# Substitutions in a minibinder against a DUF4406 domain-containing protein

Target sequence: MATVKHNCTYVSGPMSGLEDFNHPAFNAKAAELRAAGEEVINPAEFDAEIGPDQSWDTYLRRDLILLAQHCNKIVLLPGWQSSIGARLELHVAEQLGMTVVYPTGETVHHRPAGAVKLAQHREVFA

Starting minibinder: DNREELKKRFEEAFDDFEKRFENLGKDKKDFRKLLDEMISAAAKFLEEADSLGDDELEAIILHRLGGVFYEARELGLFD

Folding the sequences together gives this model.
Amino acid sequence: MATVKHNCTYVSGPMSGLEDFNHPAFNAKAAELRAAGEEVINPAEFDAEIGPDQSWDTYLRRDLILLAQHCNKIVLLPGWQSSIGARLELHVAEQLGMTVVYPTGETVHHRPAGAVKLAQHREVFA
Amino acid sequence: DNREELKKRFEEAFDDFEKRFENLGKDKKDFRKLLDEMISAAAKFLEEADSLGDDELEAIILHRLGGVFYEARELGLFD
Repeated sequence: MATVKHNCTYVSGPMSGLEDFNHPAFNAKAAELRAAGEEVINPAEFDAEIGPDQSWDTYLRRDLILLAQHCNKIVLLPGWQSSIGARLELHVAEQLGMTVVYPTGETVHHRPAGAVKLAQHREVFA
Repeated sequence: DNREELKKRFEEAFDDFEKRFENLGKDKKDFRKLLDEMISAAAKFLEEADSLGDDELEAIILHRLGGVFYEARELGLFD
């Protein structure tokens, strides 16, 4: 039996400045993915339980940990480029070698890049 | 101040975090507390870099934090 770590899909996208914090778009994407049989981490569902009035770093801490602990795939909603949080989530996903799905449907598969970059930096300074 | 001052503050803070991370024992509670501090600091630095329009620093912050997540996962600290 293969180890079943990191089997969830994370939904990422802009919330600030959008109607209802863009929760309808997050929830619609999560429903679509679950109907296709995927296990989904949808941050809008957690925000609904505690409300949207928390500090940005509170949401970021929760979400990055969930991404790192559970996910092998990130799905980006339209407008992700304007969201610092979504860009950070994407960067972490790339460093951890996750599959990325863009709003166009384009799918990119990554290898973990962090250890390779650190080794290169060490060699340059050595 | 300016972009150089912000970069210096960030580098000093994250160098300290990395030293504390290297000296971390096997206790996952200590790791989680340190990671929470690192993420909270990064969020603040990202807001400051954005307010200055400093895309280069933003990329540096993302890269440093992403590296921490990669190292932590390699060490089994999210398990």

All structures and binding changes described here came from computational prediction, not measurement.

## E22K+D36R

This variant was predicted to bind less strongly than the starting design, which stayed the baseline. Binder position 22, in helix 1, made no steady contact either way. In helix 2, R36 replaced an aspartate lying against target R61, bringing like charges together, and the binder's R32 lost target I65.

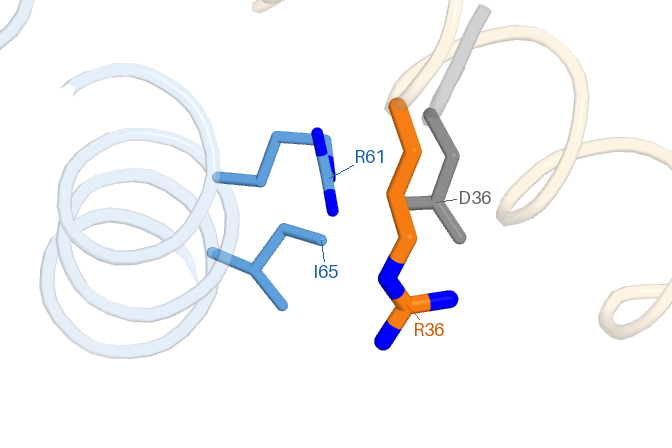
D36R beside target R61 and I65, with the old side chain gray, the new one orange and target residues blue. Dashes in these pictures mark polar contacts in a single prediction; a bond that most other predictions lack is treated as absent in the text.

## D36R

Introduced alone, D36R impaired predicted binding. The arginine touched target R61 and I65, while binder R32 again lost I65. An acid probably suited the neighborhood of R61 better than another positive charge.

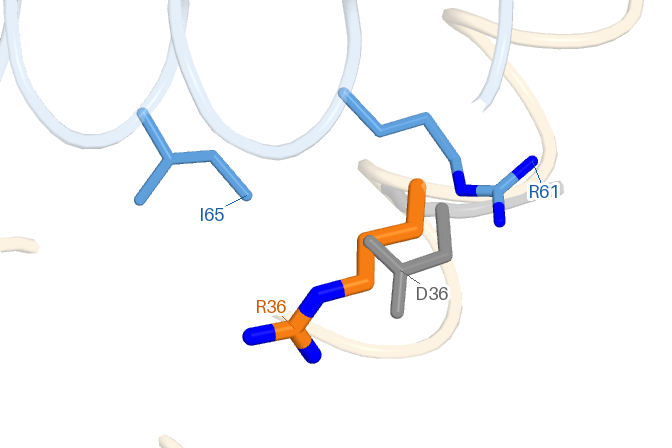
D36R with target R61 and I65.

## E22K

In the E22K variant, modelled recognition of the target was essentially intact. Neither side chain held a steady contact, which pointed to D36R as the liability in the pair. The baseline was unchanged.

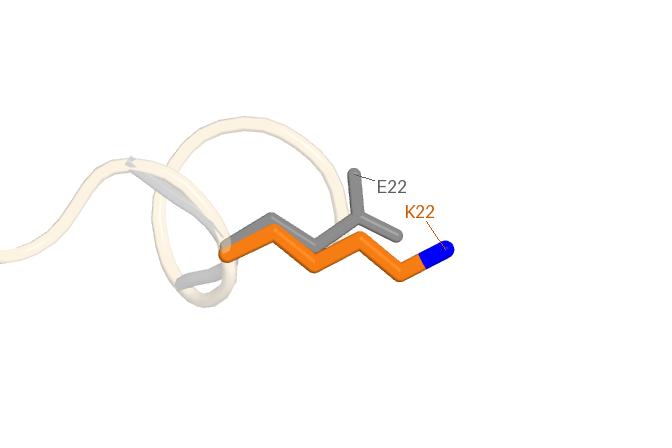
E22K, with the old binder laid onto the new pose and no target residue near enough to draw.

## I39T

Taken alone, I39T was expected to bind less tightly than the baseline. The helix 2 isoleucine had rested against target L60, R61 and L64. Threonine lost L64, and binder L35 lost target I65. Despite gains elsewhere, a smaller, polar side chain seemed a poor match for this hydrophobic patch.

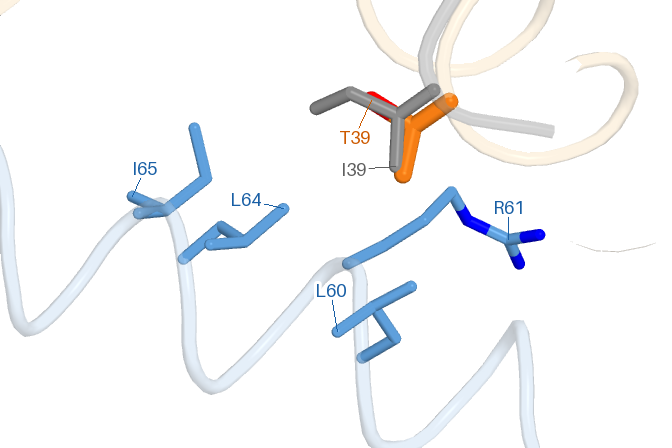
I39T with target L60, R61, L64 and I65.

## R32L+D50E+E58D+D79N

With these substitutions, the computed complex was far weaker, and no reliable pose emerged. The original residues had contacted target I65 and I84 and formed salt bridges with R87 and K5, respectively. Altering the reach or charge of the acids may have mattered, but no single substitution could be blamed.

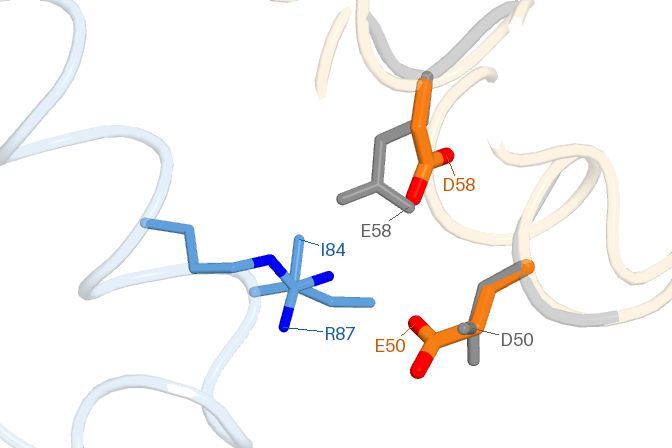
D50E and E58D with target I84 and R87, the variant laid onto the earlier design's pose.

## E22K+H63D

This pair was predicted to bind more strongly and became the baseline. In helix 3, H63 had merely leaned on target K117, whereas D63 formed a salt bridge with it. Since E22K alone had been neutral, the charge pairing was the likelier cause, although K22 now touched target V124 and H63D was never tried separately.

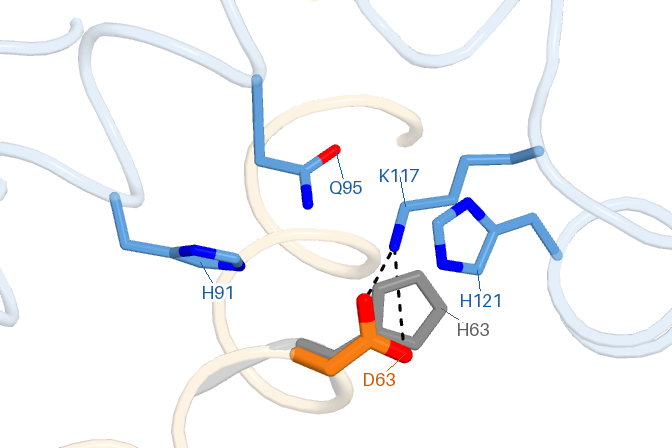
H63D with target H91, Q95, K117 and H121.

## D36N+G66T+F78Y+D79Y

Together, these substitutions severely impaired predicted binding and left the pose uncertain. Binder G66, in helix 3, had grazed target H91, V92 and Q95, so threonine may have crowded them. The variant also removed the acid beside target R61 and altered the terminal loop near target K5, A68 and Q69, leaving the cause unresolved.

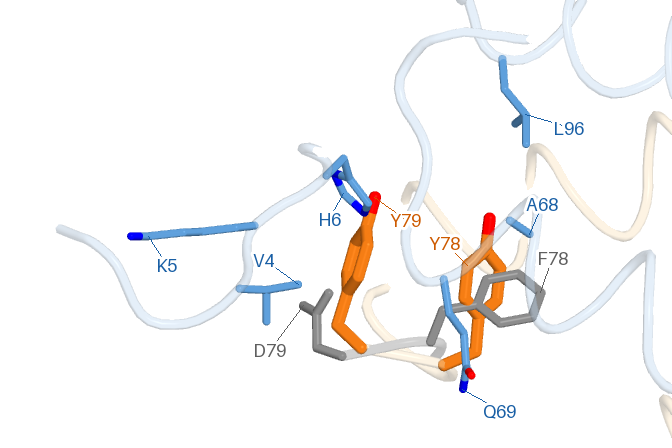
F78Y and D79Y with target V4, K5, H6, A68, Q69 and L96.

## R32P

In the R32P variant, modelled recognition was poorer. Proline gave up the arginine's contact with target I65, and binder R73 lost a hydrogen bond to the backbone of target A68. Lacking an amide hydrogen, proline may also have strained helix 2.

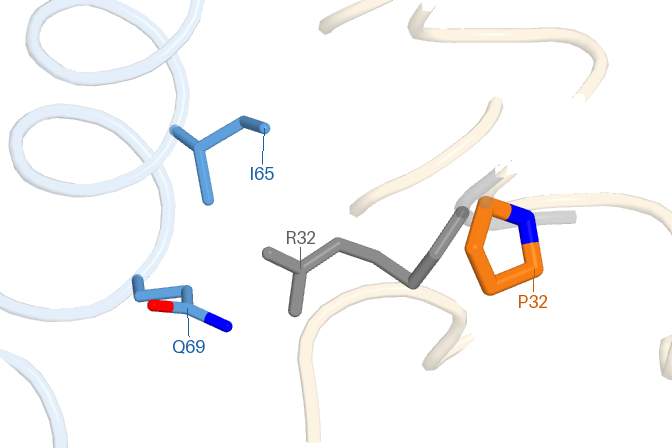
R32P with target I65 and Q69.

## L62M

Taken alone, L62M was expected to bind more tightly, and it was carried forward. This helix 3 position kept its contacts with target L88 and H91, including a backbone hydrogen bond to H91, and added R87. The longer, flexible methionine probably fitted the surface more fully.

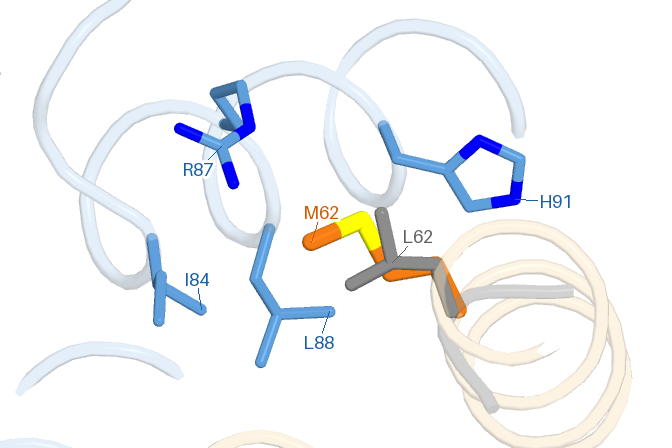
L62M with target I84, R87, L88 and H91.

## I39V+D50N

With this pair, the computed complex was about as tight, and the baseline stood. Valine lost target I65 but, unlike threonine, kept L64, suggesting that hydrophobic character mattered more than size. At binder position 50, in helix 2, asparagine touched target I84 as aspartate had.

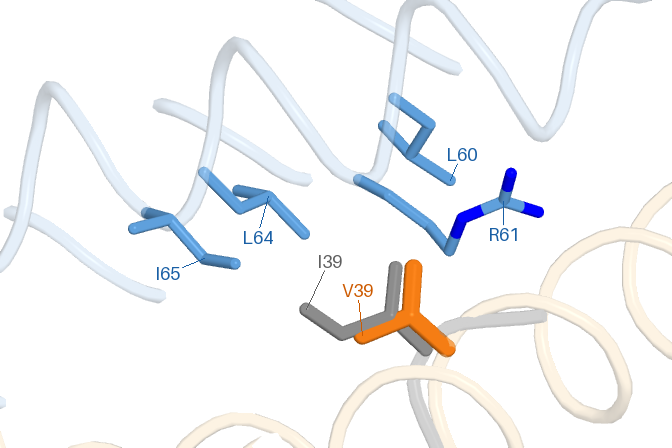
I39V with target L60, R61, L64 and I65.

## L52Y

The L52Y variant was predicted to bind about as strongly as the baseline and was not kept. Neither side chain at this helix 2 position steadily engaged the target.

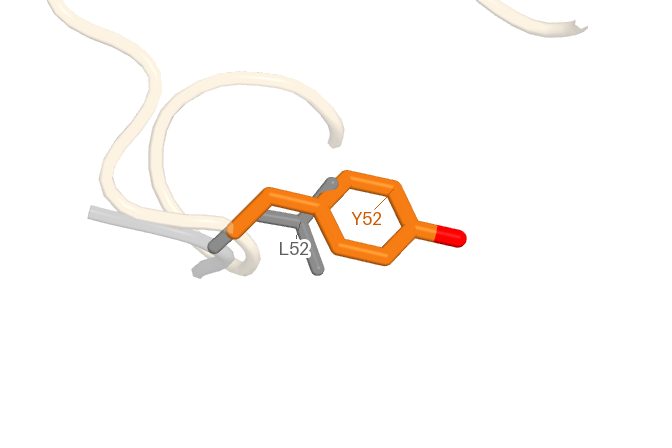
L52Y, with no target residue near enough to draw.

## E47K

E47K had little effect on predicted binding and was not retained. Both helix 2 side chains lay against target W56, suggesting that the ring met their aliphatic stems with little regard for charge.

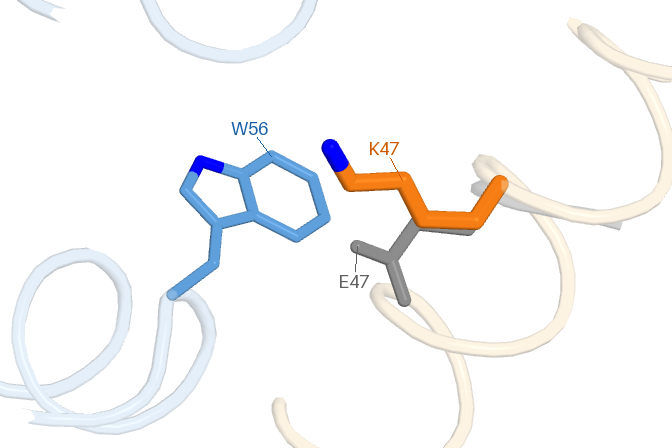
E47K with target W56.

## E11M

In the E11M variant, modelled recognition was largely intact, and the baseline stayed. Methionine, like glutamate, found no lasting target partner from this helix 1 position.

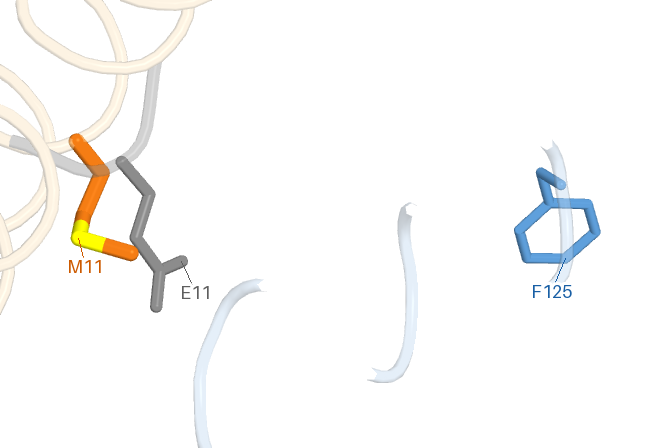
E11M with target F125.

## F21Y+R32F+A42V+L46M

This variant was expected to bind more tightly and became the baseline. In helix 1, Y21 reached target L118 and H121, where phenylalanine had made no steady contact. In helix 2, F32 gave target I65 a nonpolar partner, V42 newly touched L88, and M46 traded W56 for L88 while keeping I84. Binder D50 also gained a salt bridge with target R87, L65 reached target V92, and F78 made a backbone hydrogen bond to target H6. Broader hydrophobic coverage plausibly helped, but no substitution was isolated.

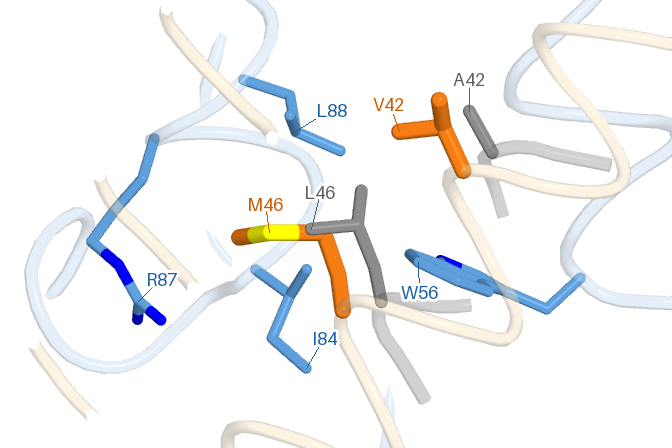
L46M and A42V with target W56, I84, R87 and L88.

## E47V+F78Y

With this pair, the computed complex was weaker. V47 still touched target W56. In the terminal loop, Y78 kept target A68 and Q69 but lost the backbone hydrogen bond to H6. The earlier tolerance of E47K cast suspicion on F78Y, though valine was never tried alone.

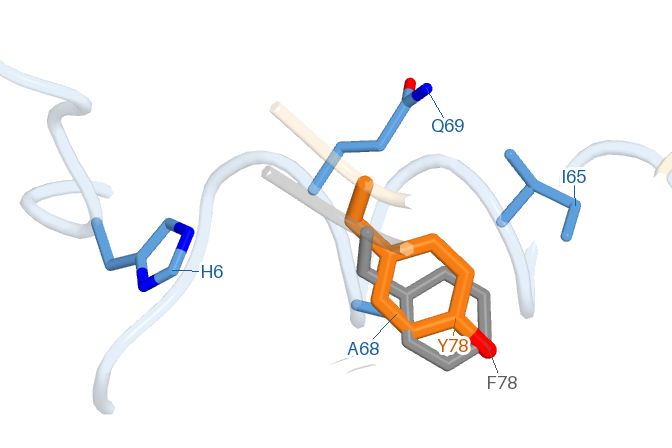
F78Y with target H6, I65, A68 and Q69.

## K22E+D36Y+M46L+M62Y

This combination was predicted to bind less strongly. E22 only brushed the target's tail, Y36 replaced the acid beside target R61, and L46 kept target I84 and L88. Y62 hydrogen-bonded to target R87 and touched L88 and H91, but binder V42 lost target L88 and binder L65 lost V92. The bulkier ring may have displaced its neighbors, though the causes could not be separated.

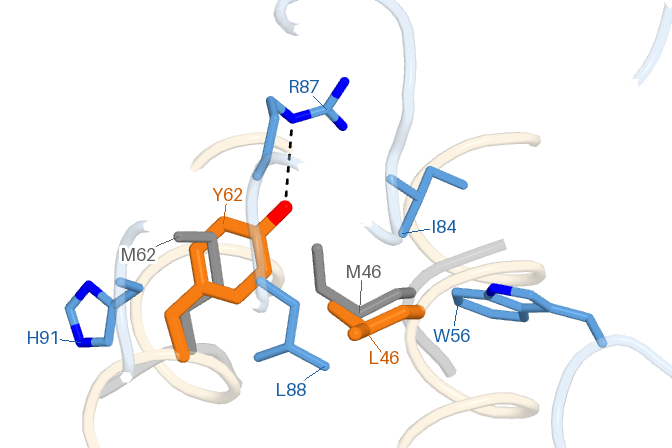
M62Y and M46L with target W56, I84, R87, L88 and H91.

## F17L+Y21L+M46F+R73F

These substitutions impaired predicted binding and shifted the pose. Replacing the helix 1 aromatics with leucines forfeited their contacts with target L118 and H121. F46 added target R87 as binder M62 lost it, and F73, in helix 3, retained target L96. A looser hold on the target's tail was one plausible explanation.

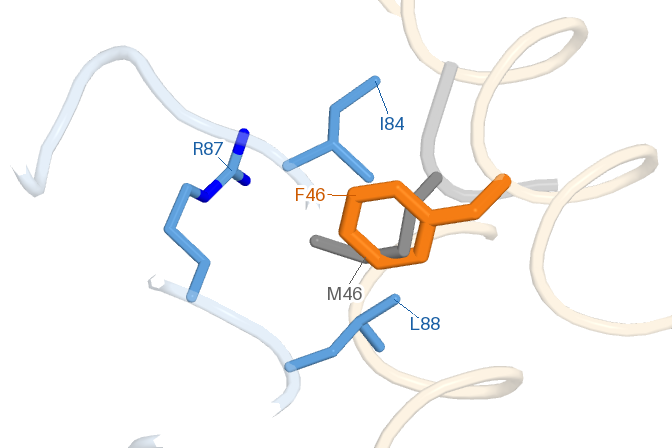
M46F with target I84, R87 and L88.

## F31L

In the F31L variant, modelled recognition was poorer and the pose moved. The helix 2 phenylalanine had lain against target F125, which leucine did not steadily reach. Binder S40, Y70 and E71 also lost interactions with target R61, A113 and L118, respectively, suggesting that the aromatic pair helped seat the wider interface.

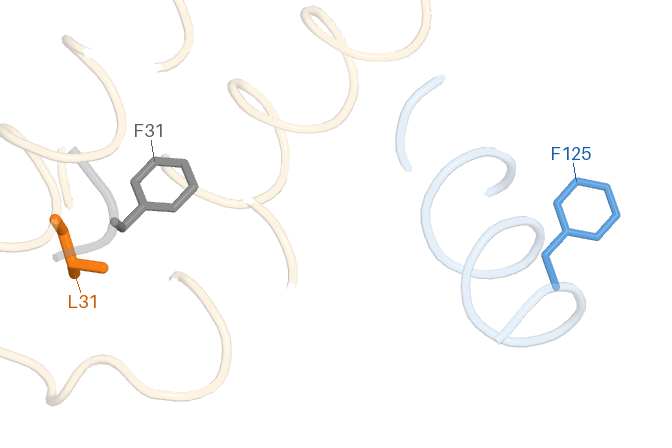
F31L with target F125.

## K28L+E47Y+E58K+F69M

This variant was expected to bind far less tightly than the baseline. L28 lost target F125 and A126, Y47 left W56 and only skimmed I84, and M69 lost A68. E58K turned a salt-bridge partner of target R87 into a like charge, and binder D50 lost its bridge to R87 too. Any of these could have contributed.

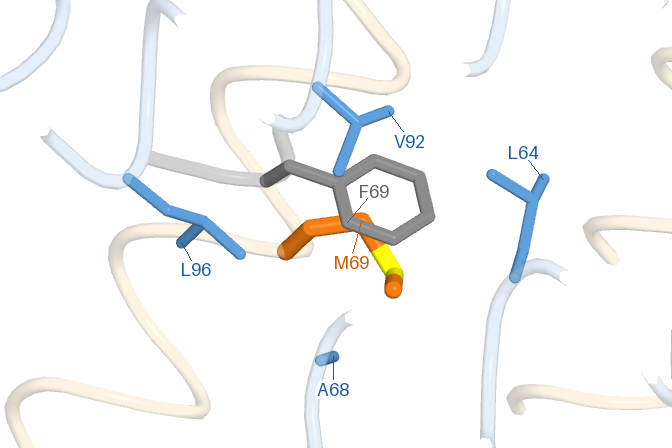
F69M with target L64, A68, V92 and L96.

## The final design and what the predictions favored

The best design combined F21Y+E22K+R32F+A42V+L46M+L62M+H63D and was predicted to bind far better than the start, with a confidently modelled interface.

Final minibinder: DNREELKKRFEEAFDDFEKRYKNLGKDKKDFFKLLDEMISAVAKFMEEADSLGDDELEAIIMDRLGGVFYEARELGLFD

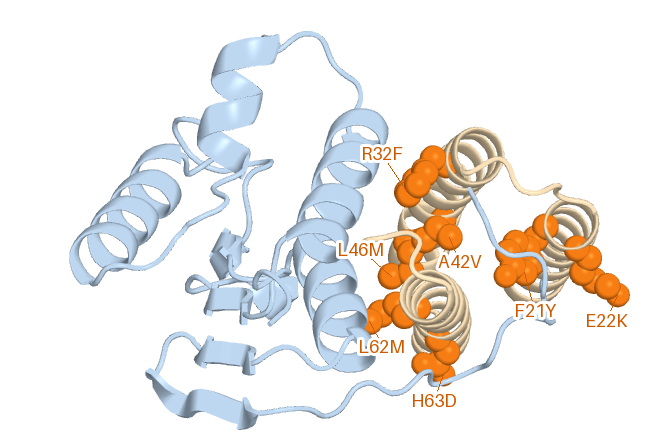
The whole final complex, with the target pale blue, the binder pale orange and side chains that differ from the start as orange spheres.

Against the target's helices, the predictions favored a broad nonpolar surface. Binder position 39 suited isoleucine, or apparently valine, against target L60 and L64, and position 62 did better with methionine beside target R87 and H91. Binder F32 covered target I65, V42 and M46 covered L88, and F69 met L64, A68 and V92, although their individual contributions were not established.

The target's C-terminal tail appeared to want aromatic partners, most clearly binder F31 against F125 and more tentatively F17 and Y21 against L118. Acids were favored near the target's basic residues: binder D36 beside R61, D50 and E58 beside R87, and D63 for K117.

The predictions argued against arginine at binder position 36, threonine at 39, proline at 32 and leucine at 31. Changes to E58, G66 or F78 warranted caution, having appeared only in combinations with weaker predicted binding. Single substitutions at positions 11, 22, 47 and 52 made little computed difference.